# Mutating an antibody against the DnaA N-terminal domain

An arginine juts from a helix of the target, a DnaA N-terminal domain-containing protein from Clostridiaceae, beside a patch of aromatic side chains. An antibody Fv facing this surface was mutated in rounds, each starting from the best version so far, the working design. Every gain, loss and tie described here, like every structure, was computed rather than measured.

Target: MNAQLKEMWEKTLNILKGELSEVSFNTWIKSAEPMAMDDKTVRFGVPNDFTREILESRYKDLIMNGIKLITSKKYNIEFYILSDDQAEEEVVKESIEINKRGSVIPNDE

Starting Fv: VH: EVQLVESGGGLVQPGGSLRLSCAASEFTSKPHIMSWVRQAPGKGLEWVSVILLSGKTLYADSVKGRFTISRDNSKNTLYLQMNSLRAEDTGVYYCARDESISREYWGQGTLVTVSS VL: DIQMTQSPSSLSASVGDRVTITCQASQDYIYILNWYQQKPGKAPKLLIFDIDNLQTGVPSRFSASGSGTDFTFTISSLQPEDIATYYCHQLSESSSTFGQGTRLEIK

The two are predicted to dock like this:
């Protein structure tokens, strides 16, 4: 994770902590992990599909506005499920023969 | 300002079918969590069904196997297909759309009466 | 499905009273828990979202708290315009359910 992205997100978290109760912040906002940022978009990993649903439907605009306060720029916010699917996607990018995450043969027993 | 308008309610005999529609006044390019909620006369609210962003659907036990929620994003419209209707399905049916942090939208409801 | 047991079912109180309504979930689960106000002939209005966050434009006399399976909604000083029925509601990955409701009246 880019050091500038991490610093931006930590500053954003401090703002969002003031906007939400501790329970809501810890349950939903803290579950989002910043993965990547380009000039238009910030991408977050999330632990499961229900968390993605809630962040997308309820908290996306809050996160976007918090980032805008820190960066002075409006970013698109994208959420991706960060699980075995994320690990599989990285392996597919690097190998043609990975084919099955469950077949972790090169790295498995 | 978004307005949700339900339609398709009416009087139907037990065992019959109805299809409810909920149209939004403004087109939106992003998906929303949307729901059907009903209220029998003089009774409390019952969440009937919800369709999530992914398209996954949830139903109250009392309607599973009889009701189907769906949406047509190109028409900005939510539907509830109600089959094998029973007297206890009588009530006002609201649609609701989950918005970002500051707002939900609710329709004004459409009346369904299941009676002989 | 997660059931929400709300109490009391009805309540009479005087202007200025502190009013407390409770909801208990049948399971300790990760859900969105909201509180709604409904006045006769109207659609429900969201007052408190995600356990204890006050919705924009809702008076500060409304509050809520809770964790696990036990949730509380409070009106710190009842006003005449607070006559309504109040509901808790949960949305989880498996179900969406309302409490039975609490009808609130002024003495």
């Amino acid at each position: 994770m880019n050091a500038q992205l991490k610093e931006m997100w930590e500053k954003t978290l401090n703002i969002l902590k003031g906007e939400l109760s501790e329970v809501s912040f810890n349950t939903w906002i803290k579950s989002a992990e910043p993965m990547a940022m380009d000039d238009k978009t910030v991408r977050f990993g999330v632990p499961n599909d229900f968390t993605r649903e809630i962040l997308e439907s309820r908290y996306k605009d809050l996160i976007m506005n918090g980032i805008k306060l820190i960066t002075s720029k409006k970013y698109n916010i994208e959420f991706y499920i960060l699980s075995d699917d994320q690990a599989e996607e990285e392996v597919v990018k690097e190998s043609i023969e990975i084919n099955k995450r469950g077949s972790v043969i090169p790295n498995d027993e | 300002e978004v307005q949700l308008v339900e339609s398709g309610g009416g009087l139907v005999q037990p065992g019959g079918s109805l299809r409810l529609s909920c149209a939004a006044s403004e087109f939106t390019s992003k998906p929303h969590i949307m729901s059907w909620v009903r209220q029998a006369p003089g009774k409390g609210l019952e969440w009937v069904s919800v369709i999530l962003l992914s398209g996954k659907t949830l139903y109250a036990d009392s309607v599973k196997g009889r009701f189907t929620i769906s949406r047509d994003n190109s028409k900005n419209t939510l539907y509830l297909q109600m089959n094998s209707l029973r007297a206890e399905d009588t009530g006002v049916y609201y649609c609701a759309r989950d918005e970002s942090i500051s707002r939900e939208y609710w329709g004004q409801g459409t009346l369904v009466t299941v009676s002989s | 499905d997660i059931q929400m047991t709300q109490s009391p079912s009805s309540l009479s109180a005087s202007v200025g009273d502190r009013v407390t309504i409770t909801c208990q979930a049948s399971q300790d689960y990760i859900y969105i828990l909201n509180w709604y106000q409904q006045k006769p002939g109207k659609a429900p209005k969201l007052l408190i979202f995600d356990i204890d966050n006050l919705q924009t434009g809702v008076p500060s006399r409304f509050s809520a708290s809770g964790s696990g399976t036990d949730f509380t909604f409070t009106i710190s000083s009842l006003q005449p315009e607070d006559i309504a029925t109040y509901y808790c509601h949960q949305l989880s990955e498996s179900s969406s359910t309302f409490g039975q409701g609490t009808r609130l009246e002024i003495k």

HC and LC mark the antibody's heavy and light chains, each numbered sequentially, and unprefixed residues belong to the target. At the start, HC D98 formed a salt bridge with that arginine, R58. HC L53 and HC S54 held E53, while the light chain covered W28 and F50.

## Round 1: HC I33H + HC S100I + HC I101Y + LC I30F

This combination ranked far lower than the starting design. HC I33 had rested on S57, HC I101 on Y59 and L62, and LC I30 on W28, while HC S100 only grazed the target. The variant could not be placed reliably, so its contacts offered no explanation.

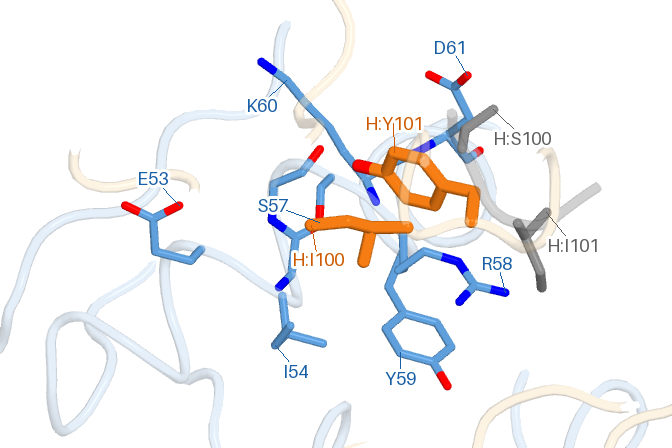
HC I101Y + HC S100I overlaid on the earlier pose near S57, R58 and Y59, with old side chains gray, new ones orange and target residues blue. Only one of the repeated predictions is pictured each time, with dashes for its possible hydrogen bonds; the text follows the consensus of the predictions, so the two can differ.

## Round 2: HC M34S + HC D98I + HC I101Y + LC I30E

These mutations were predicted to be strongly deleterious, and no dependable pose emerged. HC D98I removed the charge that paired with R58, a plausible cost. HC M34 had made no steady target contact, but shrinking it may have disturbed the antibody's own packing. No single mutation could be blamed.

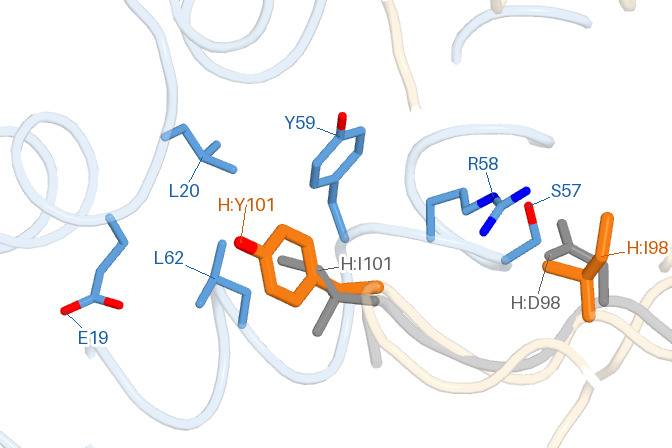
HC I101Y + HC D98I beside L20, R58, Y59 and L62.

## Round 3: HC S100D + LC E93T

The pair came out behind in the prediction. HC S100 had brushed S57, R58 and D61, and LC E93 had leaned on F50. An aspartate near D61 might be repelled, but without a trustworthy pose that remained a guess.

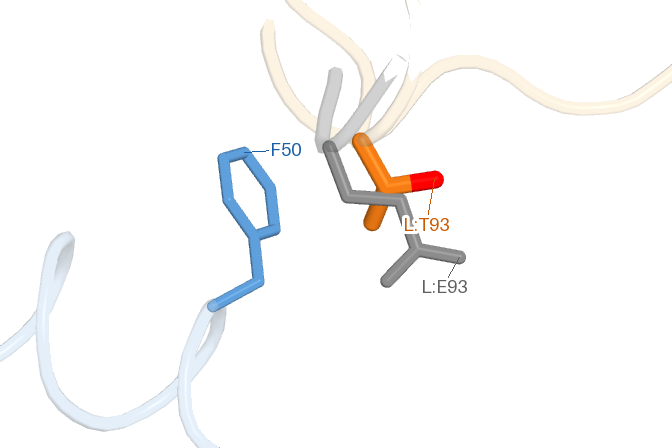
LC E93T next to F50, overlaid on the earlier pose.

## Round 4: LC S92A

LC S92A ranked lower. The serine had only skimmed F50, and alanine made no lasting target contact. So faint a contact hardly explained the loss, though the missing hydroxyl may have helped shape CDR-L3.

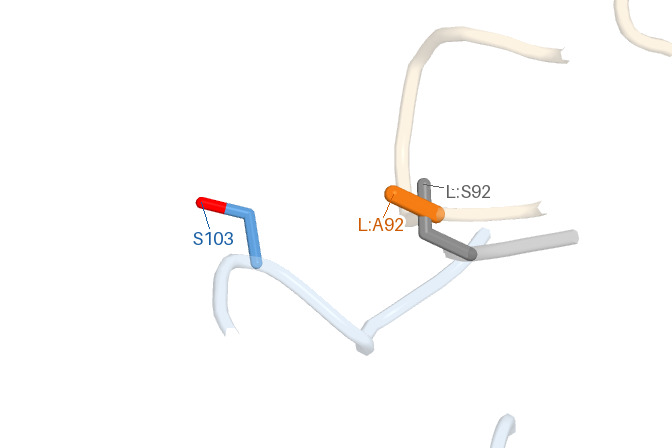
LC S92A with target S103, the old binder superimposed on the new pose.

## Round 5: LC I30E

With LC I30E alone, the Fv was predicted to bind much more tightly. Isoleucine had packed against W28, and glutamate kept that contact while reaching T27. Its methylene groups can lie against a ring while its charged tip stays in water, which may suit this spot.

Elsewhere, HC I33 met E53, and HC S100 and HC R103 gained backbone hydrogen bonds to R58, suggesting that the whole Fv sat better. This became the working design.

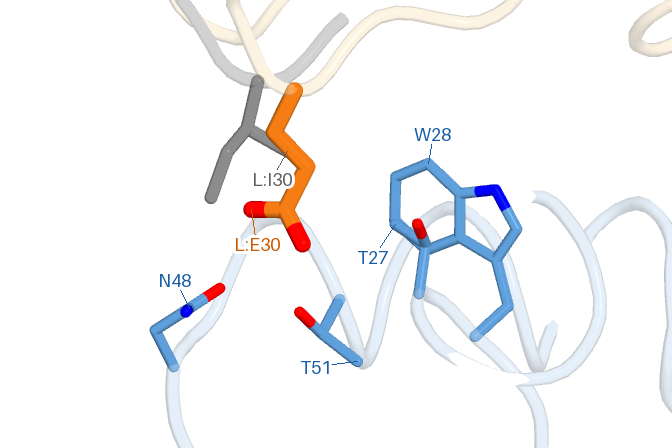
LC I30E among T27, W28, N48 and T51.

## Round 6: HC I101Y + LC E30I

Together, these mutations were predicted to be neutral. HC Y101 kept the backbone bond to R58 and the packing on Y59, and added L20. The restored LC I30 touched W28 and N99 but not T27. Since undoing the previous large gain cost nothing overall, the tyrosine probably compensated. The working design stayed unchanged.

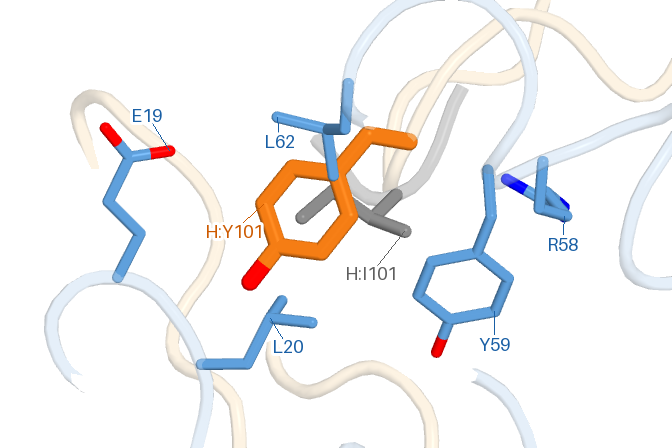
HC I101Y near L20, R58 and Y59, the old binder superimposed on the new pose.

## Round 7: HC S54N + LC D50V + LC L91W + LC E93W

This set fell far behind in the prediction and gave no reliable pose. LC D50 had hydrogen-bonded to S24, W28 and Y59, which a valine side chain cannot do. HC S54 had bonded to E53, and both tryptophans replaced residues already against F50. Lost polar contacts and crowding were both possible causes.

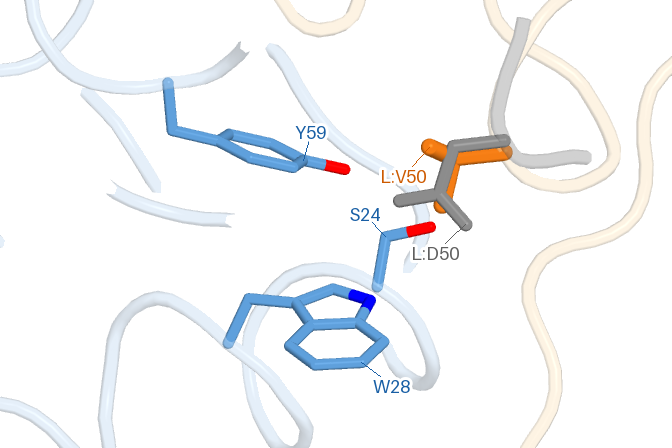
LC D50V overlaid on the earlier pose beside S24, W28 and Y59.

## Round 8: HC I33L + HC L53S + LC F49V + LC D50Y

Much weaker binding was predicted for this combination. HC I33 and HC L53 had lain against E53 and S57, and the framework residue LC F49 against R58 and Y59. Smaller side chains may have left gaps, and tyrosine may have overfilled the polar site of LC D50, but the modelled complex was too uncertain to tell.

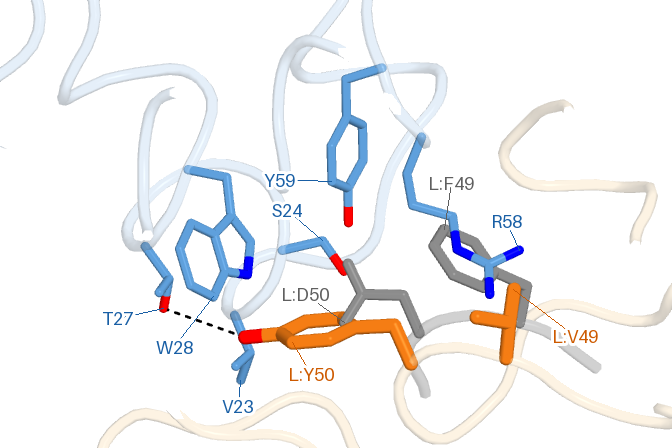
LC D50Y + LC F49V with S24, W28, R58 and Y59.

## Round 9: HC D98I

On its own, HC D98I ranked far lower. Isoleucine still packed against R58 and also touched S57, but the salt bridge was gone. HC I33 lost E53, and HC R103 lost its backbone bond to R58. Nonpolar contact was apparently a poor substitute for pairing the arginine's charge.

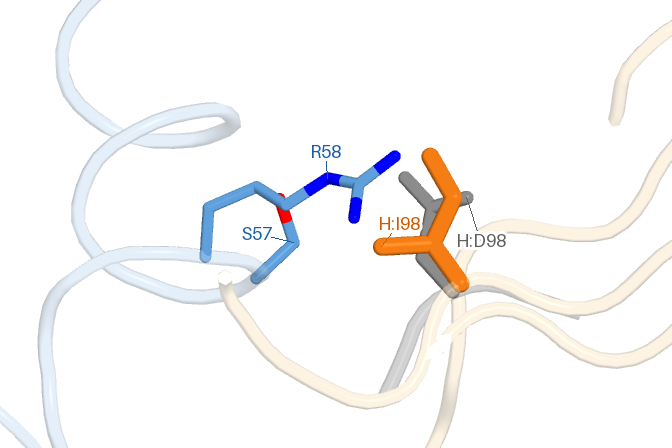
HC D98I beside S57 and R58.

## Round 10: HC K30R + HC L52F

This pair was predicted to be beneficial. HC L52 had touched only E53, whereas phenylalanine also reached F50, bringing ring against ring. HC R30, like the lysine before it, made only glancing contact. LC E30 gained F50 and a hydrogen bond to T51, while HC R103 lost its bond to R58.

The contacts pointed to the phenylalanine, though neither mutation was tested alone. Both entered the working design.

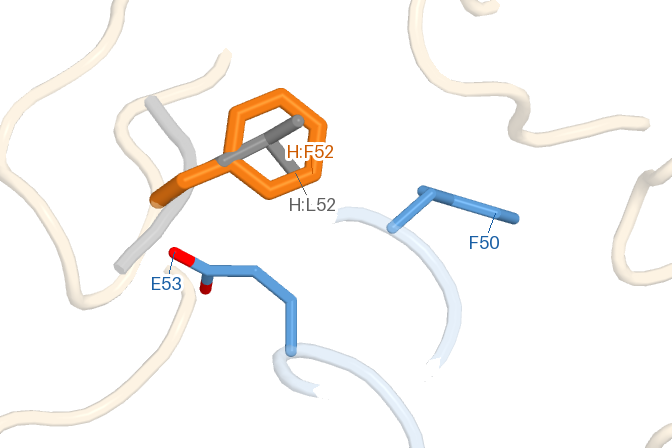
HC L52F beside F50 and E53.

## Round 11: LC Y31M

The prediction put LC Y31M behind. Tyrosine and methionine alike only brushed W28 and F50, yet HC I33 lost E53, and HC S100 and LC F49 lost contacts with R58. The ring may have helped indirectly, by bracing the neighbouring loops.

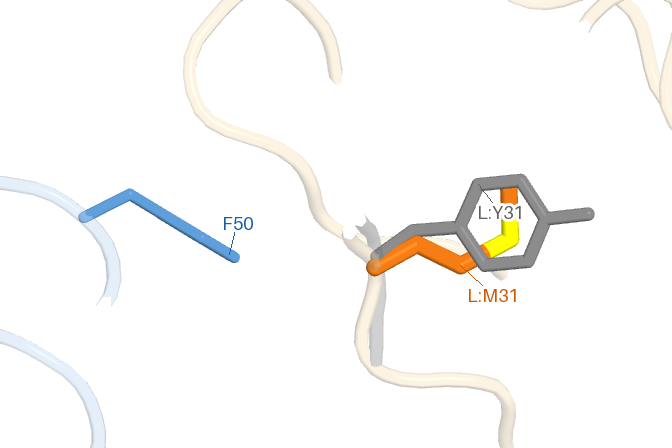
LC Y31M near F50.

## Round 12: HC I101Y + HC R103K + LC N53E + LC E93S

This combination ranked higher. HC Y101 kept the backbone bond to R58 and spread over L20, Y59 and L62, a hydrophobic patch suited to a broad ring. LC N53 had bonded only to S24, while glutamate also bonded to S21 and packed against it and L20. Serine hydroxyls and backbone amides are natural partners for a carboxylate.

HC K103 stayed at the fringe of R58, and LC S93 stayed on F50. Elsewhere, HC I33 gained a backbone bond to S57, LC I32 met F50 and LC I51 met V23, although LC E30 let go of W28, F50 and T51. All four mutations were carried forward.

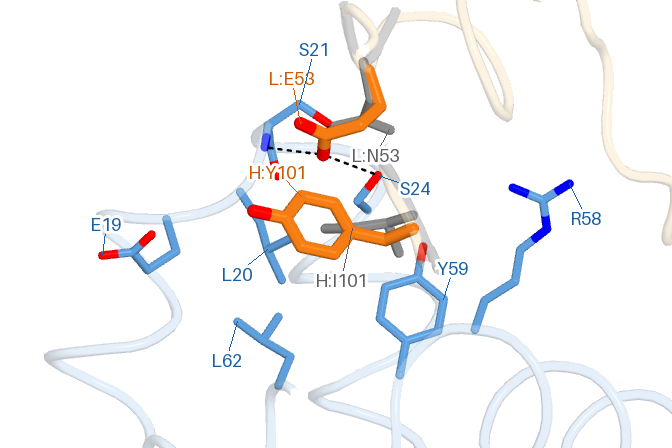
HC I101Y + LC N53E near L20, S21, S24 and Y59, the old binder superimposed on the new pose.

## Round 13: HC Y101I

The reversion HC Y101I was predicted to be strongly deleterious. Isoleucine contacted R58, Y59 and L62 but fell short of L20. Salt bridges from HC R30 to D61 and from HC E104 to R58 also vanished, though LC Q55 gained a bond to R58. This isolated the tyrosine's value in the working design, which probably came from both its reach and its effect on neighbouring contacts.

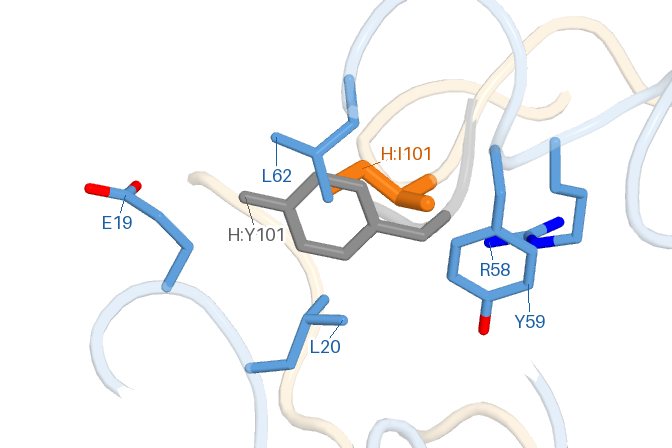
HC Y101I among L20, R58, Y59 and L62.

## Round 14: LC S92I

LC S92I came out far behind in the prediction. Neither residue did more than graze F50, but the Fv shifted. HC R30 lost its bonds to S57 and D61, and HC I33 its bond to S57, while LC D50 gained one to S24. With alanine also unfavorable earlier, this loop position seemed to need a small, polar residue.

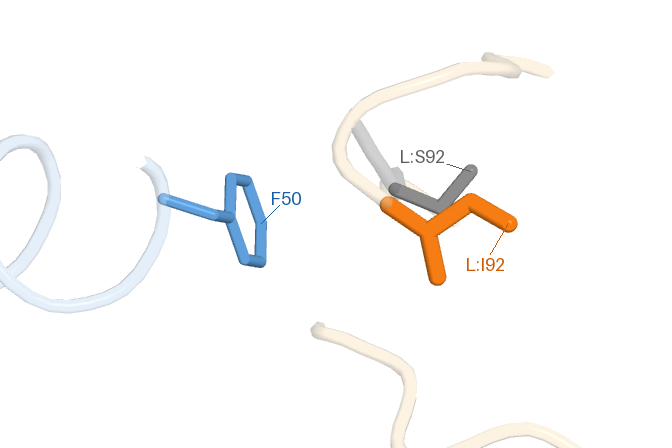
LC S92I near F50.

## Round 15: HC I33Q + HC F52W + HC S100W + LC D52T

These mutations ranked far lower, leaving no credible pose. HC I33 and HC F52 had fitted against the stretch from F50 to S57, HC S100 had bonded to R58, and LC D52 to S21. The tryptophans may have been too bulky, but their effects could not be separated from the rest.

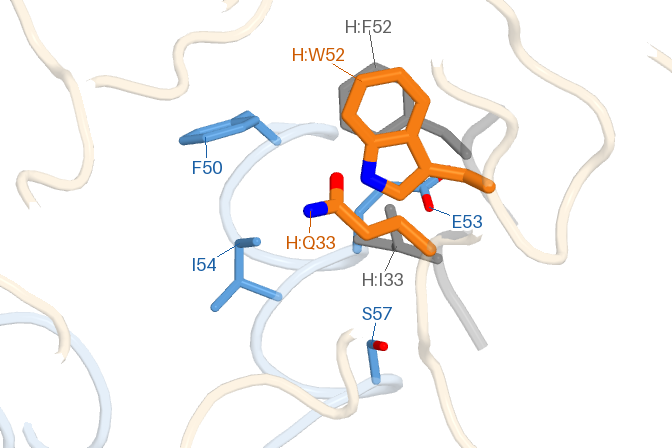
HC F52W + HC I33Q overlaid on the earlier pose by F50, E53, I54 and S57.

## Round 16: HC R30I + HC L53I

This variant was predicted to bind more weakly. HC R30 had paired with D61 and bonded to the S57 backbone, whereas isoleucine found no steady partner. HC I53 kept the backbone bond to E53 and its contacts with E56 and S57, but stopped packing on E53. New bonds to R58 from HC Y101 and LC Q55 apparently did not cover these losses.

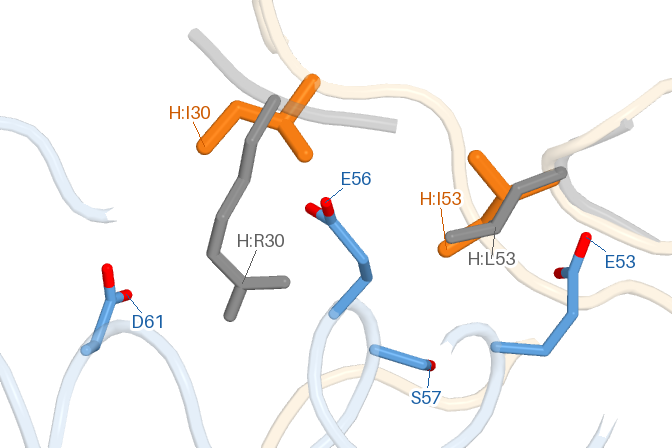
HC L53I + HC R30I with E53, E56, S57 and D61.

## The final design

The working design from round 12 was the best overall, ranking far higher than the start, with a confidently predicted interface. It carried HC K30R + HC L52F + HC I101Y + HC R103K + LC I30E + LC N53E + LC E93S.

Final Fv: VH: EVQLVESGGGLVQPGGSLRLSCAASEFTSRPHIMSWVRQAPGKGLEWVSVIFLSGKTLYADSVKGRFTISRDNSKNTLYLQMNSLRAEDTGVYYCARDESYSKEYWGQGTLVTVSS VL: DIQMTQSPSSLSASVGDRVTITCQASQDYEYILNWYQQKPGKAPKLLIFDIDELQTGVPSRFSASGSGTDFTFTISSLQPEDIATYYCHQLSSSSSTFGQGTRLEIK

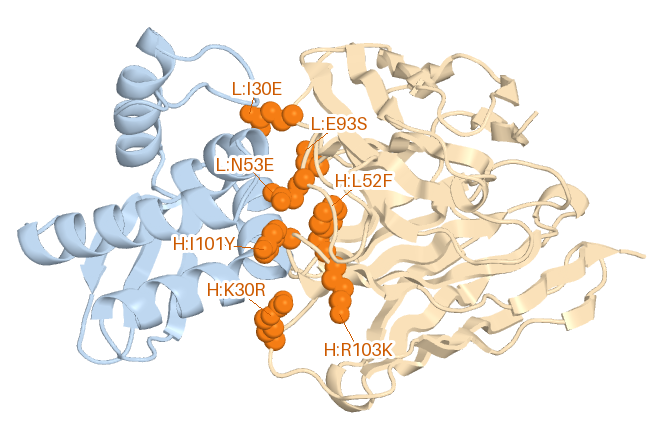
The final complex, with the target pale blue, the binder pale orange and side chains that differ from the start as orange spheres.

## What this target wants from a binder

The predictions favor an acid at HC 98 to pair with R58, and a tyrosine at HC 101 to span L20, Y59 and L62. Single mutations supported both, as well as glutamate over isoleucine at LC 30, although that residue's contacts changed in later rounds.

On evidence from combined mutations, they also favor arginine at HC 30 for D61, phenylalanine at HC 52 against F50, and glutamate at LC 53 for S21 and S24. Around these, the modelled interface relied on hydrophobic side chains at HC 33, HC 53, LC 32, LC 49 and LC 91, and on hydrogen bonds from HC S54, LC D50 and LC D52.

The predictions disfavor trading charged partners for nonpolar ones, and every set that introduced tryptophan or replaced LC D50 fared badly. They also favor keeping LC Y31 and LC S92, whose replacement was costly even though they hardly touched the target when mutated.